Q: The target is a pentapeptide repeat-containing protein from Actinomycetes: MGGELPAIRATATDPADTLVHMTTPLTARQRLAALHHYAAVNGEDFTGQNLASARMSRLRFTRCSFIGADLRHATLDGCRFKFCDLSGADLRGASLREVSLAGCDLRGADLRDTDLTGARIGSVNTGMPPLGRTDVTGARFEGASLRNIQAEGVIGWLPGHDGSE

The starting design is a 76-residue minibinder: MSKKELLTEEEKKELWKIAKKYFLEYAKLKKAARKTKDKEERRKLFKEAFEVVHKYEKVKEEVLSRGGDVNGIAKQ

Structure prediction before any mutation:
Amino acid sequence: MGGELPAIRATATDPADTLVHMTTPLTARQRLAALHHYAAVNGEDFTGQNLASARMSRLRFTRCSFIGADLRHATLDGCRFKFCDLSGADLRGASLREVSLAGCDLRGADLRDTDLTGARIGSVNTGMPPLGRTDVTGARFEGASLRNIQAEGVIGWLPGHDGSE
Amino acid sequence: MSKKELLTEEEKKELWKIAKKYFLEYAKLKKAARKTKDKEERRKLFKEAFEVVHKYEKVKEEVLSRGGDVNGIAKQ
């Protein structure tokens, strides 16, 4: 005899109503998966972290480091990144549908086989154009889906990055 | 009691200069961090960069909340 209690599922209205009061430290992947939609993640350091297959959709990251992080096959749909550093991150196979990247650093990031459908890649309005532009210099996009991407004022954006309709 | 005093044109220019200084320092720290091979020192430089761009954001917020427009100031 045994009953399984239903898993407590997150709802869209309260970003913190699951996994409260853990006595053991959560991994970065677990912490991100426990957040509800639109939760703000500010000033966090995920440098080199293993975030492969992480479920991180619809979060708002500001001034976060993902330098060299493993984000392969992560789900990042609908996230907003402002002043974040993803340089050298491994994003192969990640889903980045409808993501917003403003003033972010993606130098040398590996975006091969990503889904960037509907992504918006651009700049922070600093009042000092062209300052605040997202930089994708040296990023790899082979096999990425770039349908409906909006990329304006992006440093290192080469002809053909926009997926030609 | 008023909510916030509107900025004069001179105050807008001064705050814009401060914001510009912070943003340029942010860019300089990021550039220095990329040239640094030691992982721990590189992390410190990036953390400093994030602190400085946070200061930039606070100044920008003050300008916007007191009737300023950072785009308009940059064009003068």

How does it sit on the target?

A: Its first two helices lie mostly against target loops. On helix 1, Phe23 and Tyr26 meet target Phe83, while Lys30 and Arg34 face an acidic patch formed by target Asp85 and Asp105. Helix 2 runs from target Asp45 and Ile67, past Arg63, to Lys82 and Thr126. All structures and binding effects here are computed rather than measured, however plausible they seem.

Q: I only have budget for variants that improve binding. Does Tyr26Val in the binder qualify?

A: It doesn't; predicted binding drops sharply. Tyr26 on helix 1 rests against target Phe83, and with valine there is no reliable bound arrangement. A short, branched side chain probably cannot span the distance that the ring covers. The starting design remains the parent, the one on which the next substitution is made.

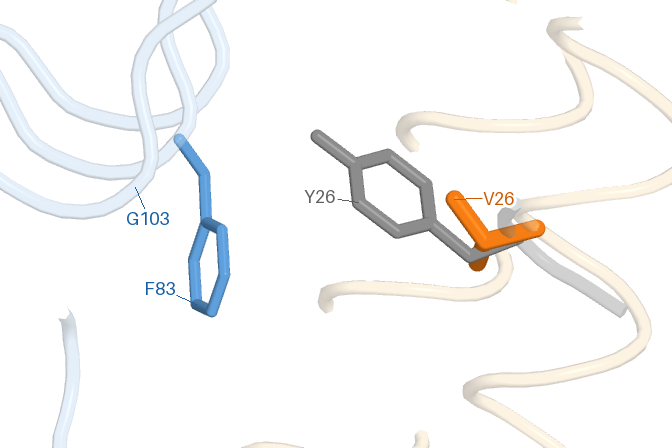
Tyr26Val is overlaid on the parent's pose, with the old side chain gray, the new one orange, and target Phe83 and Gly103 blue. Here and below, any dashes link polar atoms that lie close in one sampled model; the discussion ignores those that don't recur across predictions.

Q: How does Phe50Gln alter the interaction with the target?

A: The modelled interaction is greatly diminished. Phe50, in the middle of helix 2, lies across target Arg63, Cys64 and Ser65. The glutamine variant cannot be placed with confidence, which suggests that a flexible, polar amide is a poor replacement for that broad, flat surface.

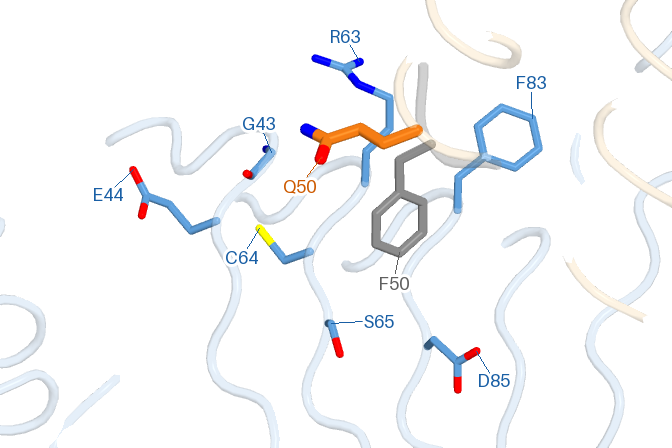
Phe50Gln is overlaid on the parent's pose beside target Arg63, Cys64 and Ser65.

Q: True or false: the His54Asp variant and the parent bind about equally.

A: False; the variant is predicted to bind far worse. His54 on helix 2 both leans on target Arg63 and hydrogen bonds to it. Aspartate could in principle pair with arginine, yet no convincing complex emerges. The reach and shape of the histidine ring may matter more here than an opposite charge.

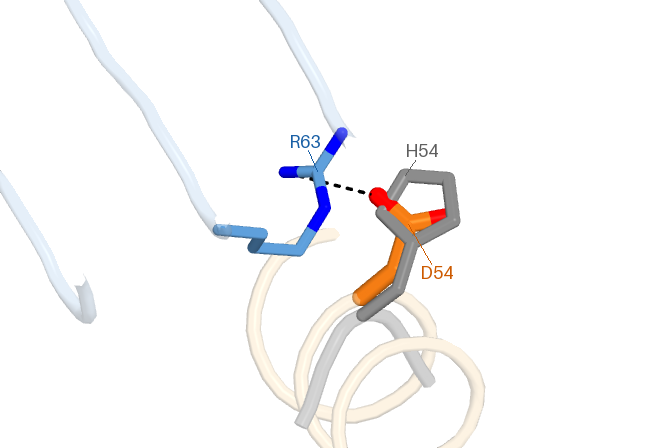
His54Asp is shown with target Arg63.

Q: Is Phe46Ile likely to reinforce the interaction?

A: Yes, it is predicted to. Both side chains touch target Ile67 from helix 2, and the compact isoleucine may fit that aliphatic neighbour better. Elsewhere, binder Lys30 gains a salt bridge to target Asp85, and binder Tyr56 reaches target Met128. There are costs too, including binder Arg34's salt bridge to target Asp105 and binder Lys60's hydrogen bond to target Asn125, so no single contact explains the gain. Phe46Ile is carried forward in the new parent.

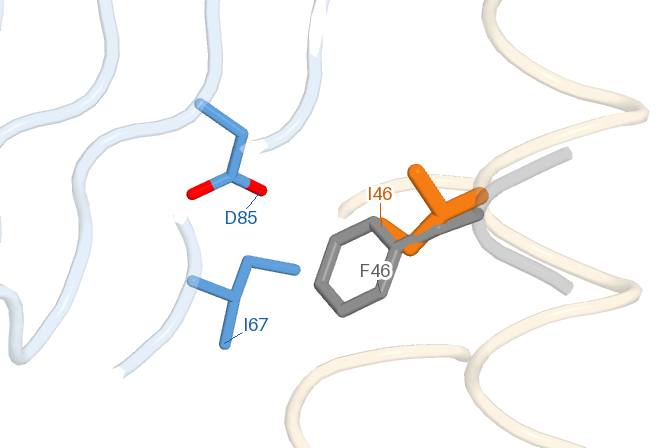
Phe46Ile is shown with target Ile67 and Asp85.

Q: Does Glu57Asp weaken binding?

A: Yes, severely, according to the prediction. Glu57 on helix 2 forms salt bridges with target Arg63 and Lys82 and lies against target Phe83. Aspartate keeps the charge but is one methylene shorter, and the variant has no dependable placement. The carboxylate apparently needs glutamate's full length to reach its partners.

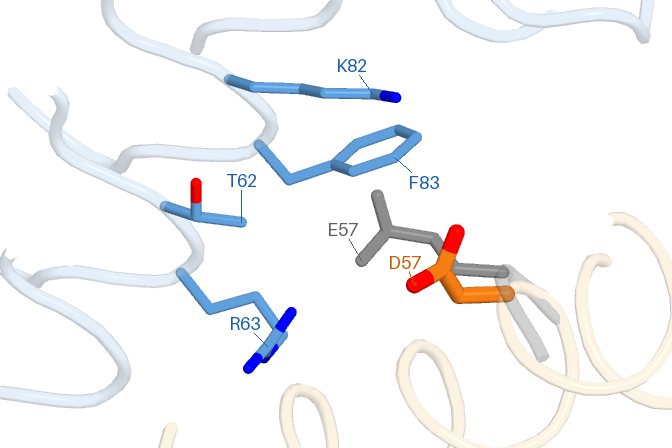
Glu57Asp is overlaid on the parent's pose near target Thr62, Arg63, Lys82 and Phe83.

Q: If I can only pay for improvements, does Arg43Lys make the cut?

A: It doesn't; computed binding goes down. Arg43, early in helix 2, forms a salt bridge with target Asp45 and touches target Thr47, whereas lysine only grazes Asp45. Arginine's longer reach and broad guanidinium group probably suit this gap better. Far from the substitution, binder Ile73 also loses contact with target Gly127 and Met128.

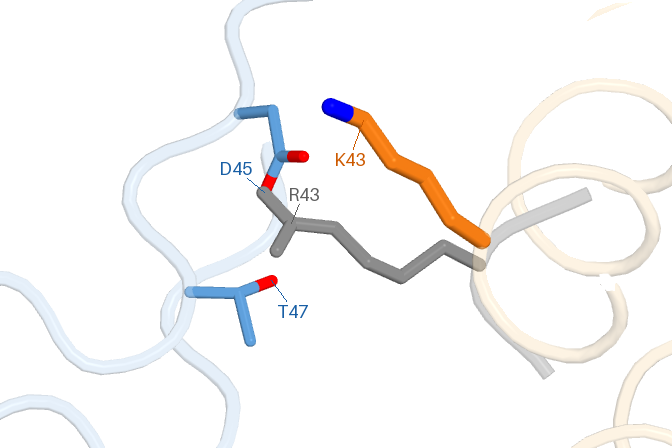
Arg43Lys is shown with target Asp45 and Thr47.

Q: What does Lys30His do to the interaction?

A: It greatly diminishes the predicted interaction. In the parent, Lys30 extends from helix 1 to pair with target Asp85 and Asp105. Histidine is shorter and mostly uncharged at neutral pH, so it likely cannot satisfy this acidic patch, and the variant's position on the target becomes uncertain.

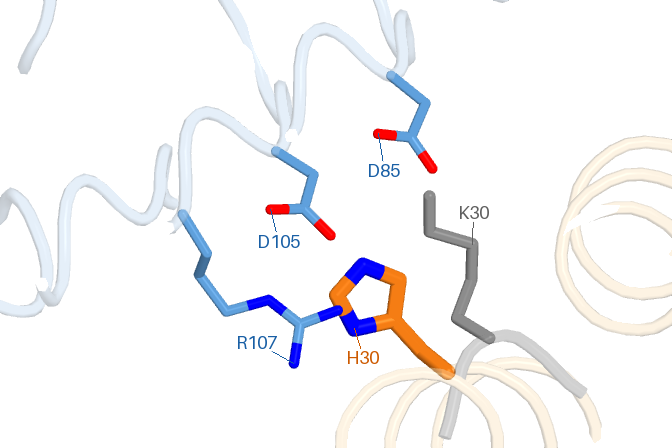
Lys30His is shown with target Asp85, Asp105 and Arg107.

Q: Suppose I claim that Val53Tyr binds about as well as the parent. True or false?

A: False; it is expected to bind much worse. Val53 on helix 2 tucks against target Arg63 and Phe83. With tyrosine, no trustworthy complex forms. A plausible reading is that the large ring crowds a closely fitted spot and holds the helix away from the target.

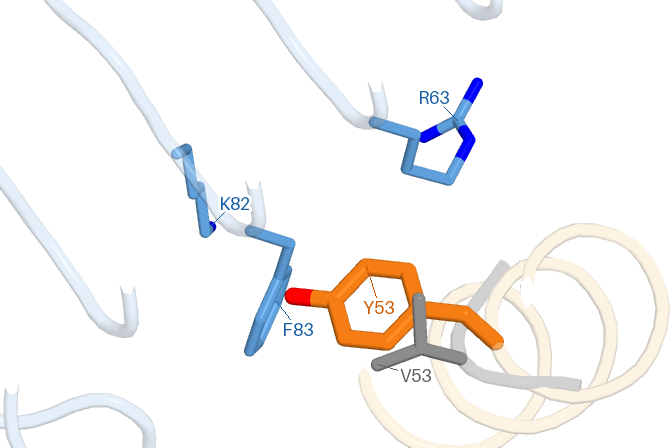
Val53Tyr is overlaid on the parent's pose beside target Arg63, Lys82 and Phe83.

Q: Is the interaction likely to be reinforced by Tyr26Ser?

A: No, the prediction is that it is badly undermined. Serine offers a hydroxyl, as tyrosine does, but lacks the ring that meets target Phe83, and the binding mode is left unresolved. Together with the valine round, this suggests that binder position 26 needs bulk and reach.

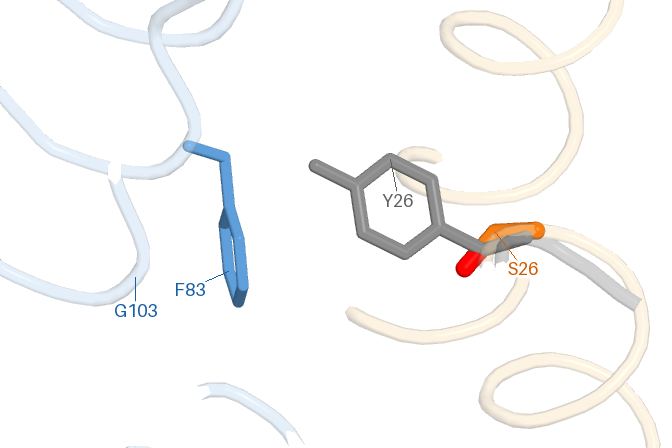
Tyr26Ser is overlaid on the parent's pose near target Phe83 and Gly103.

Q: Does Glu57Trp weaken binding?

A: Yes, modelled binding falls steeply. Tryptophan might cover target Phe83, but it cannot replace the salt bridges to target Arg63 and Lys82, and the variant finds no clear seat. Since aspartate also fares poorly, binder position 57 seems to need negative charge and suitable length together.

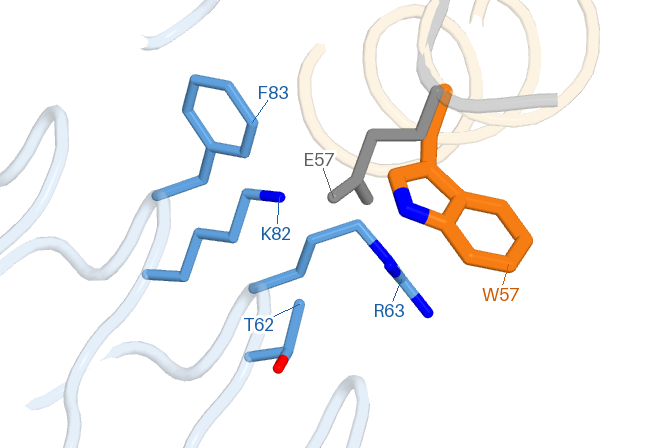
Glu57Trp is overlaid on the parent's pose beside target Arg63, Lys82 and Phe83.

Q: Does Phe50Tyr earn a place in a budget reserved for better binders?

A: It doesn't; predicted binding is far lower. The tyrosine still lies against target Arg63 and Cys64, and even adds a hydrogen bond to the Cys64 backbone, but the contact with target Ser65 is gone. Accommodating the hydroxyl may shift the ring, or stripping water from it may cost more than the new bond repays.

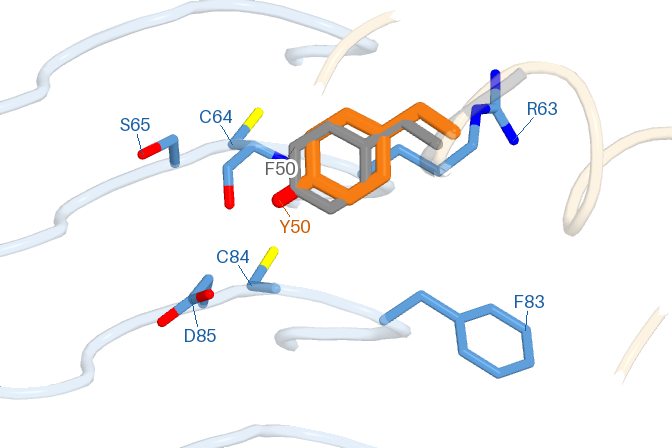
Phe50Tyr is shown with target Arg63, Cys64, Ser65 and Phe83.

Q: State how Phe50Gln alters the interaction now that the parent carries Ile46.

A: The computed interaction is again much diminished. The parent's ring still covers target Arg63, Cys64 and Ser65, and glutamine again yields no credible docking. Both replacements at binder position 50 add polarity, so this surface appears to prefer a plain hydrophobic ring.

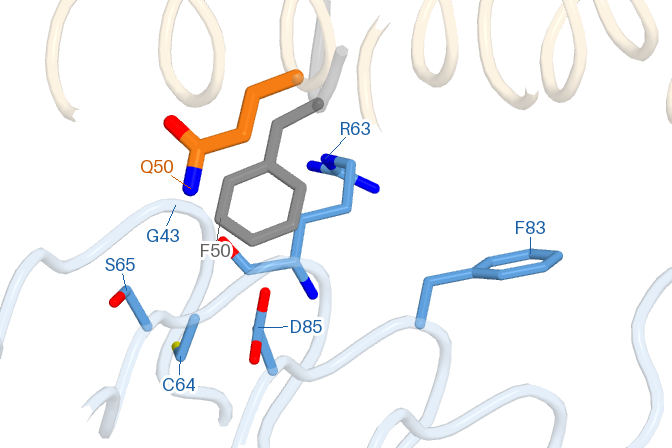
Phe50Gln is overlaid on the parent's pose near target Arg63, Cys64, Ser65 and Asp85.

Q: True or false: Phe23Arg and the parent bind about equally.

A: False; the variant binds far worse in the prediction. Phe23 on helix 1 nestles among target Phe83, Met128, Leu131 and Gly132, of which arginine keeps only Met128. Binder Tyr26 shifts from target Phe83 to Leu131, and binder Tyr56 loses its hydrogen bond to target Thr126. A charge in this largely nonpolar pocket probably unsettles the surrounding fit.

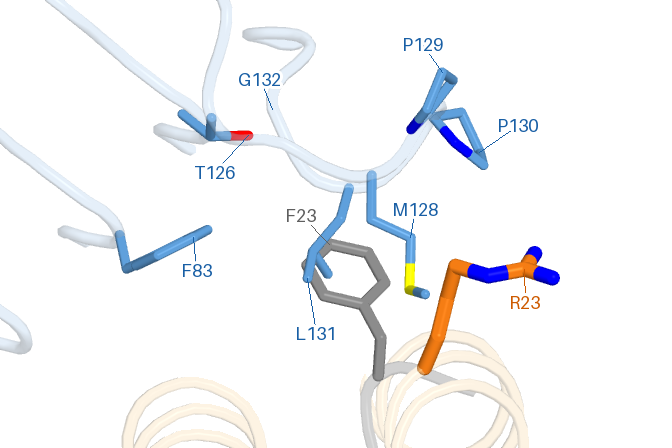
Phe23Arg is shown with target Phe83, Met128, Leu131 and Gly132.

Q: Would Ala32Glu be likely to reinforce the interaction?

A: Yes, the modelled interaction is stronger. Neither residue at this helix 1 position makes lasting contact with the target. Elsewhere, binder Phe23 regains target Thr126 and binder Lys60 recovers its hydrogen bond to the target Asn125 backbone, while binder Tyr56 loses its bond to target Thr126 and its contact with Met128. These mixed changes don't explain the result, and the effect may be indirect. Ala32Glu joins Phe46Ile in the parent.

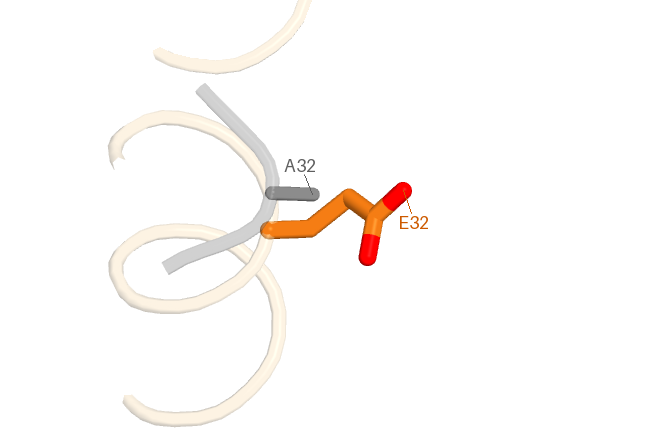
Ala32Glu is shown with no target residue close enough to draw.

Q: Does Phe23Leu weaken binding?

A: No, it is predicted to strengthen it. Leucine gives up target Phe83 but keeps Thr126, Met128 and Leu131. Binder Tyr56 now rests on target Thr126 and hydrogen bonds to its backbone again. Unlike arginine, leucine keeps the pocket nonpolar, and its smaller size may let the target loop settle more comfortably. The parent becomes Phe23Leu+Ala32Glu+Phe46Ile.

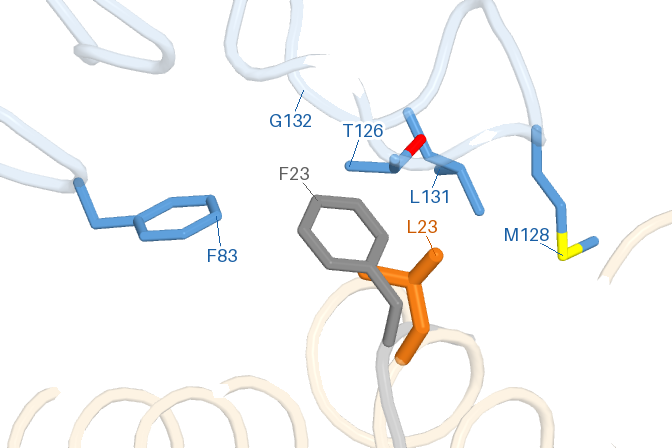
Phe23Leu is shown with target Phe83, Thr126, Met128 and Leu131.

Q: With funds only for gains in binding, does Tyr56Lys qualify?

A: It doesn't; expected binding goes down a long way. Tyr56 on helix 2 supplies both packing and a backbone hydrogen bond at target Thr126, and the lysine variant has no well-defined bound position. The ring may be the greater loss, since the Ala32Glu round brings a predicted gain even without that hydrogen bond.

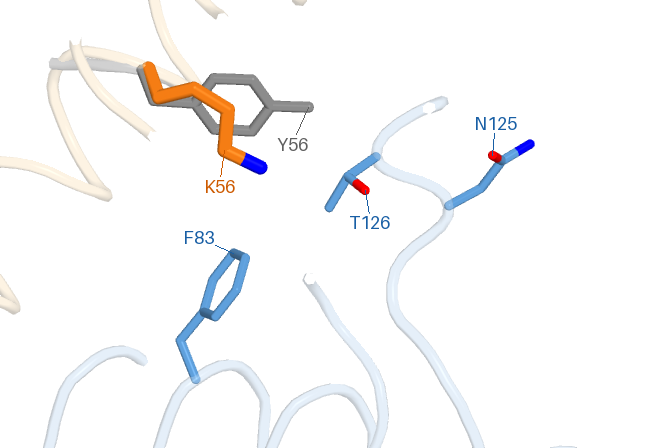
Tyr56Lys is overlaid on the parent's pose near target Phe83, Asn125 and Thr126.

Q: How does Val53Leu alter the interaction?

A: It leaves the predicted strength about the same. Leucine touches target Arg63 and Phe83 just as valine does, although binder Tyr26 slips off target Phe83 and binder Lys30 loses its packing against target Asp105. The site seems to accept a slightly larger aliphatic group, though not tyrosine. The parent keeps Val53.

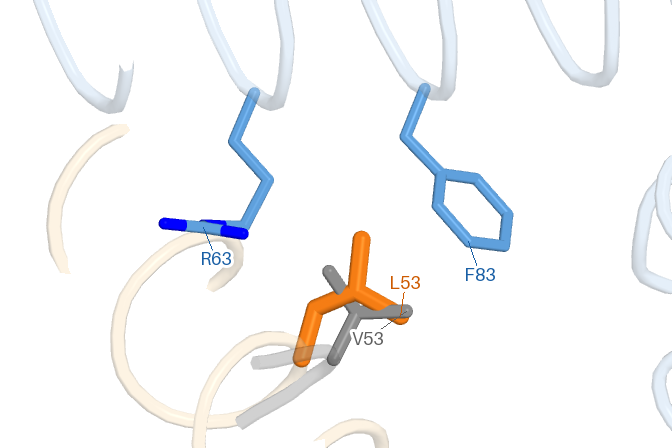
Val53Leu is shown with target Arg63 and Phe83.

Q: Which design comes out best overall?

A: Phe23Leu+Ala32Glu+Phe46Ile has a confidently modelled interface and is predicted to bind far better than the start. Its sequence is: MSKKELLTEEEKKELWKIAKKYLLEYAKLKKEARKTKDKEERRKLIKEAFEVVHKYEKVKEEVLSRGGDVNGIAKQ

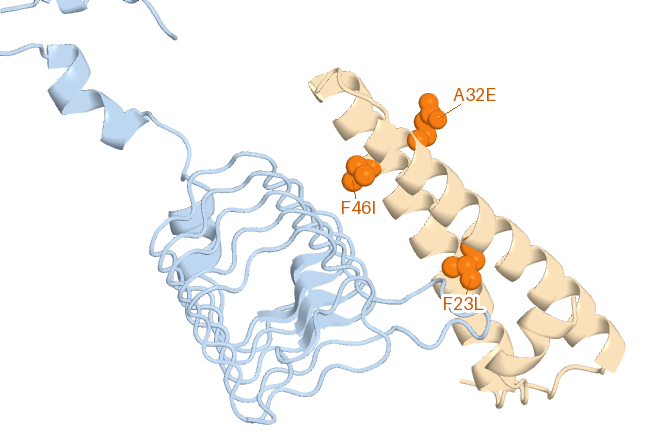
The whole final complex shows the target in pale blue and the binder in pale orange, with binder Leu23, Glu32 and Ile46 as orange spheres.

Q: What does this target want from a binder?

A: The predictions favor a closely fitted, largely nonpolar centre. That means binder Phe50 over target Arg63 to Ser65, valine or leucine at binder position 53, and binder Tyr26 and Tyr56 against target Phe83 and Thr126 respectively. Binder Leu23, by the target's Met128 loop, and Ile46, by target Ile67, are both preferred to phenylalanine.

Around that centre, they favor complementary charges with enough reach: binder Lys30 for target Asp85 and Asp105, binder Arg43 for target Asp45, and binder Glu57 for target Arg63 and Lys82. They also favor keeping binder His54 against target Arg63, and glutamate at binder position 32 for reasons that remain unclear.

They argue against shrinking binder position 26, adding polarity at 50, putting a large ring at 53, placing a positive charge at 23 or 56, and shortening or neutralizing the charged side chains at 30, 43 and 57.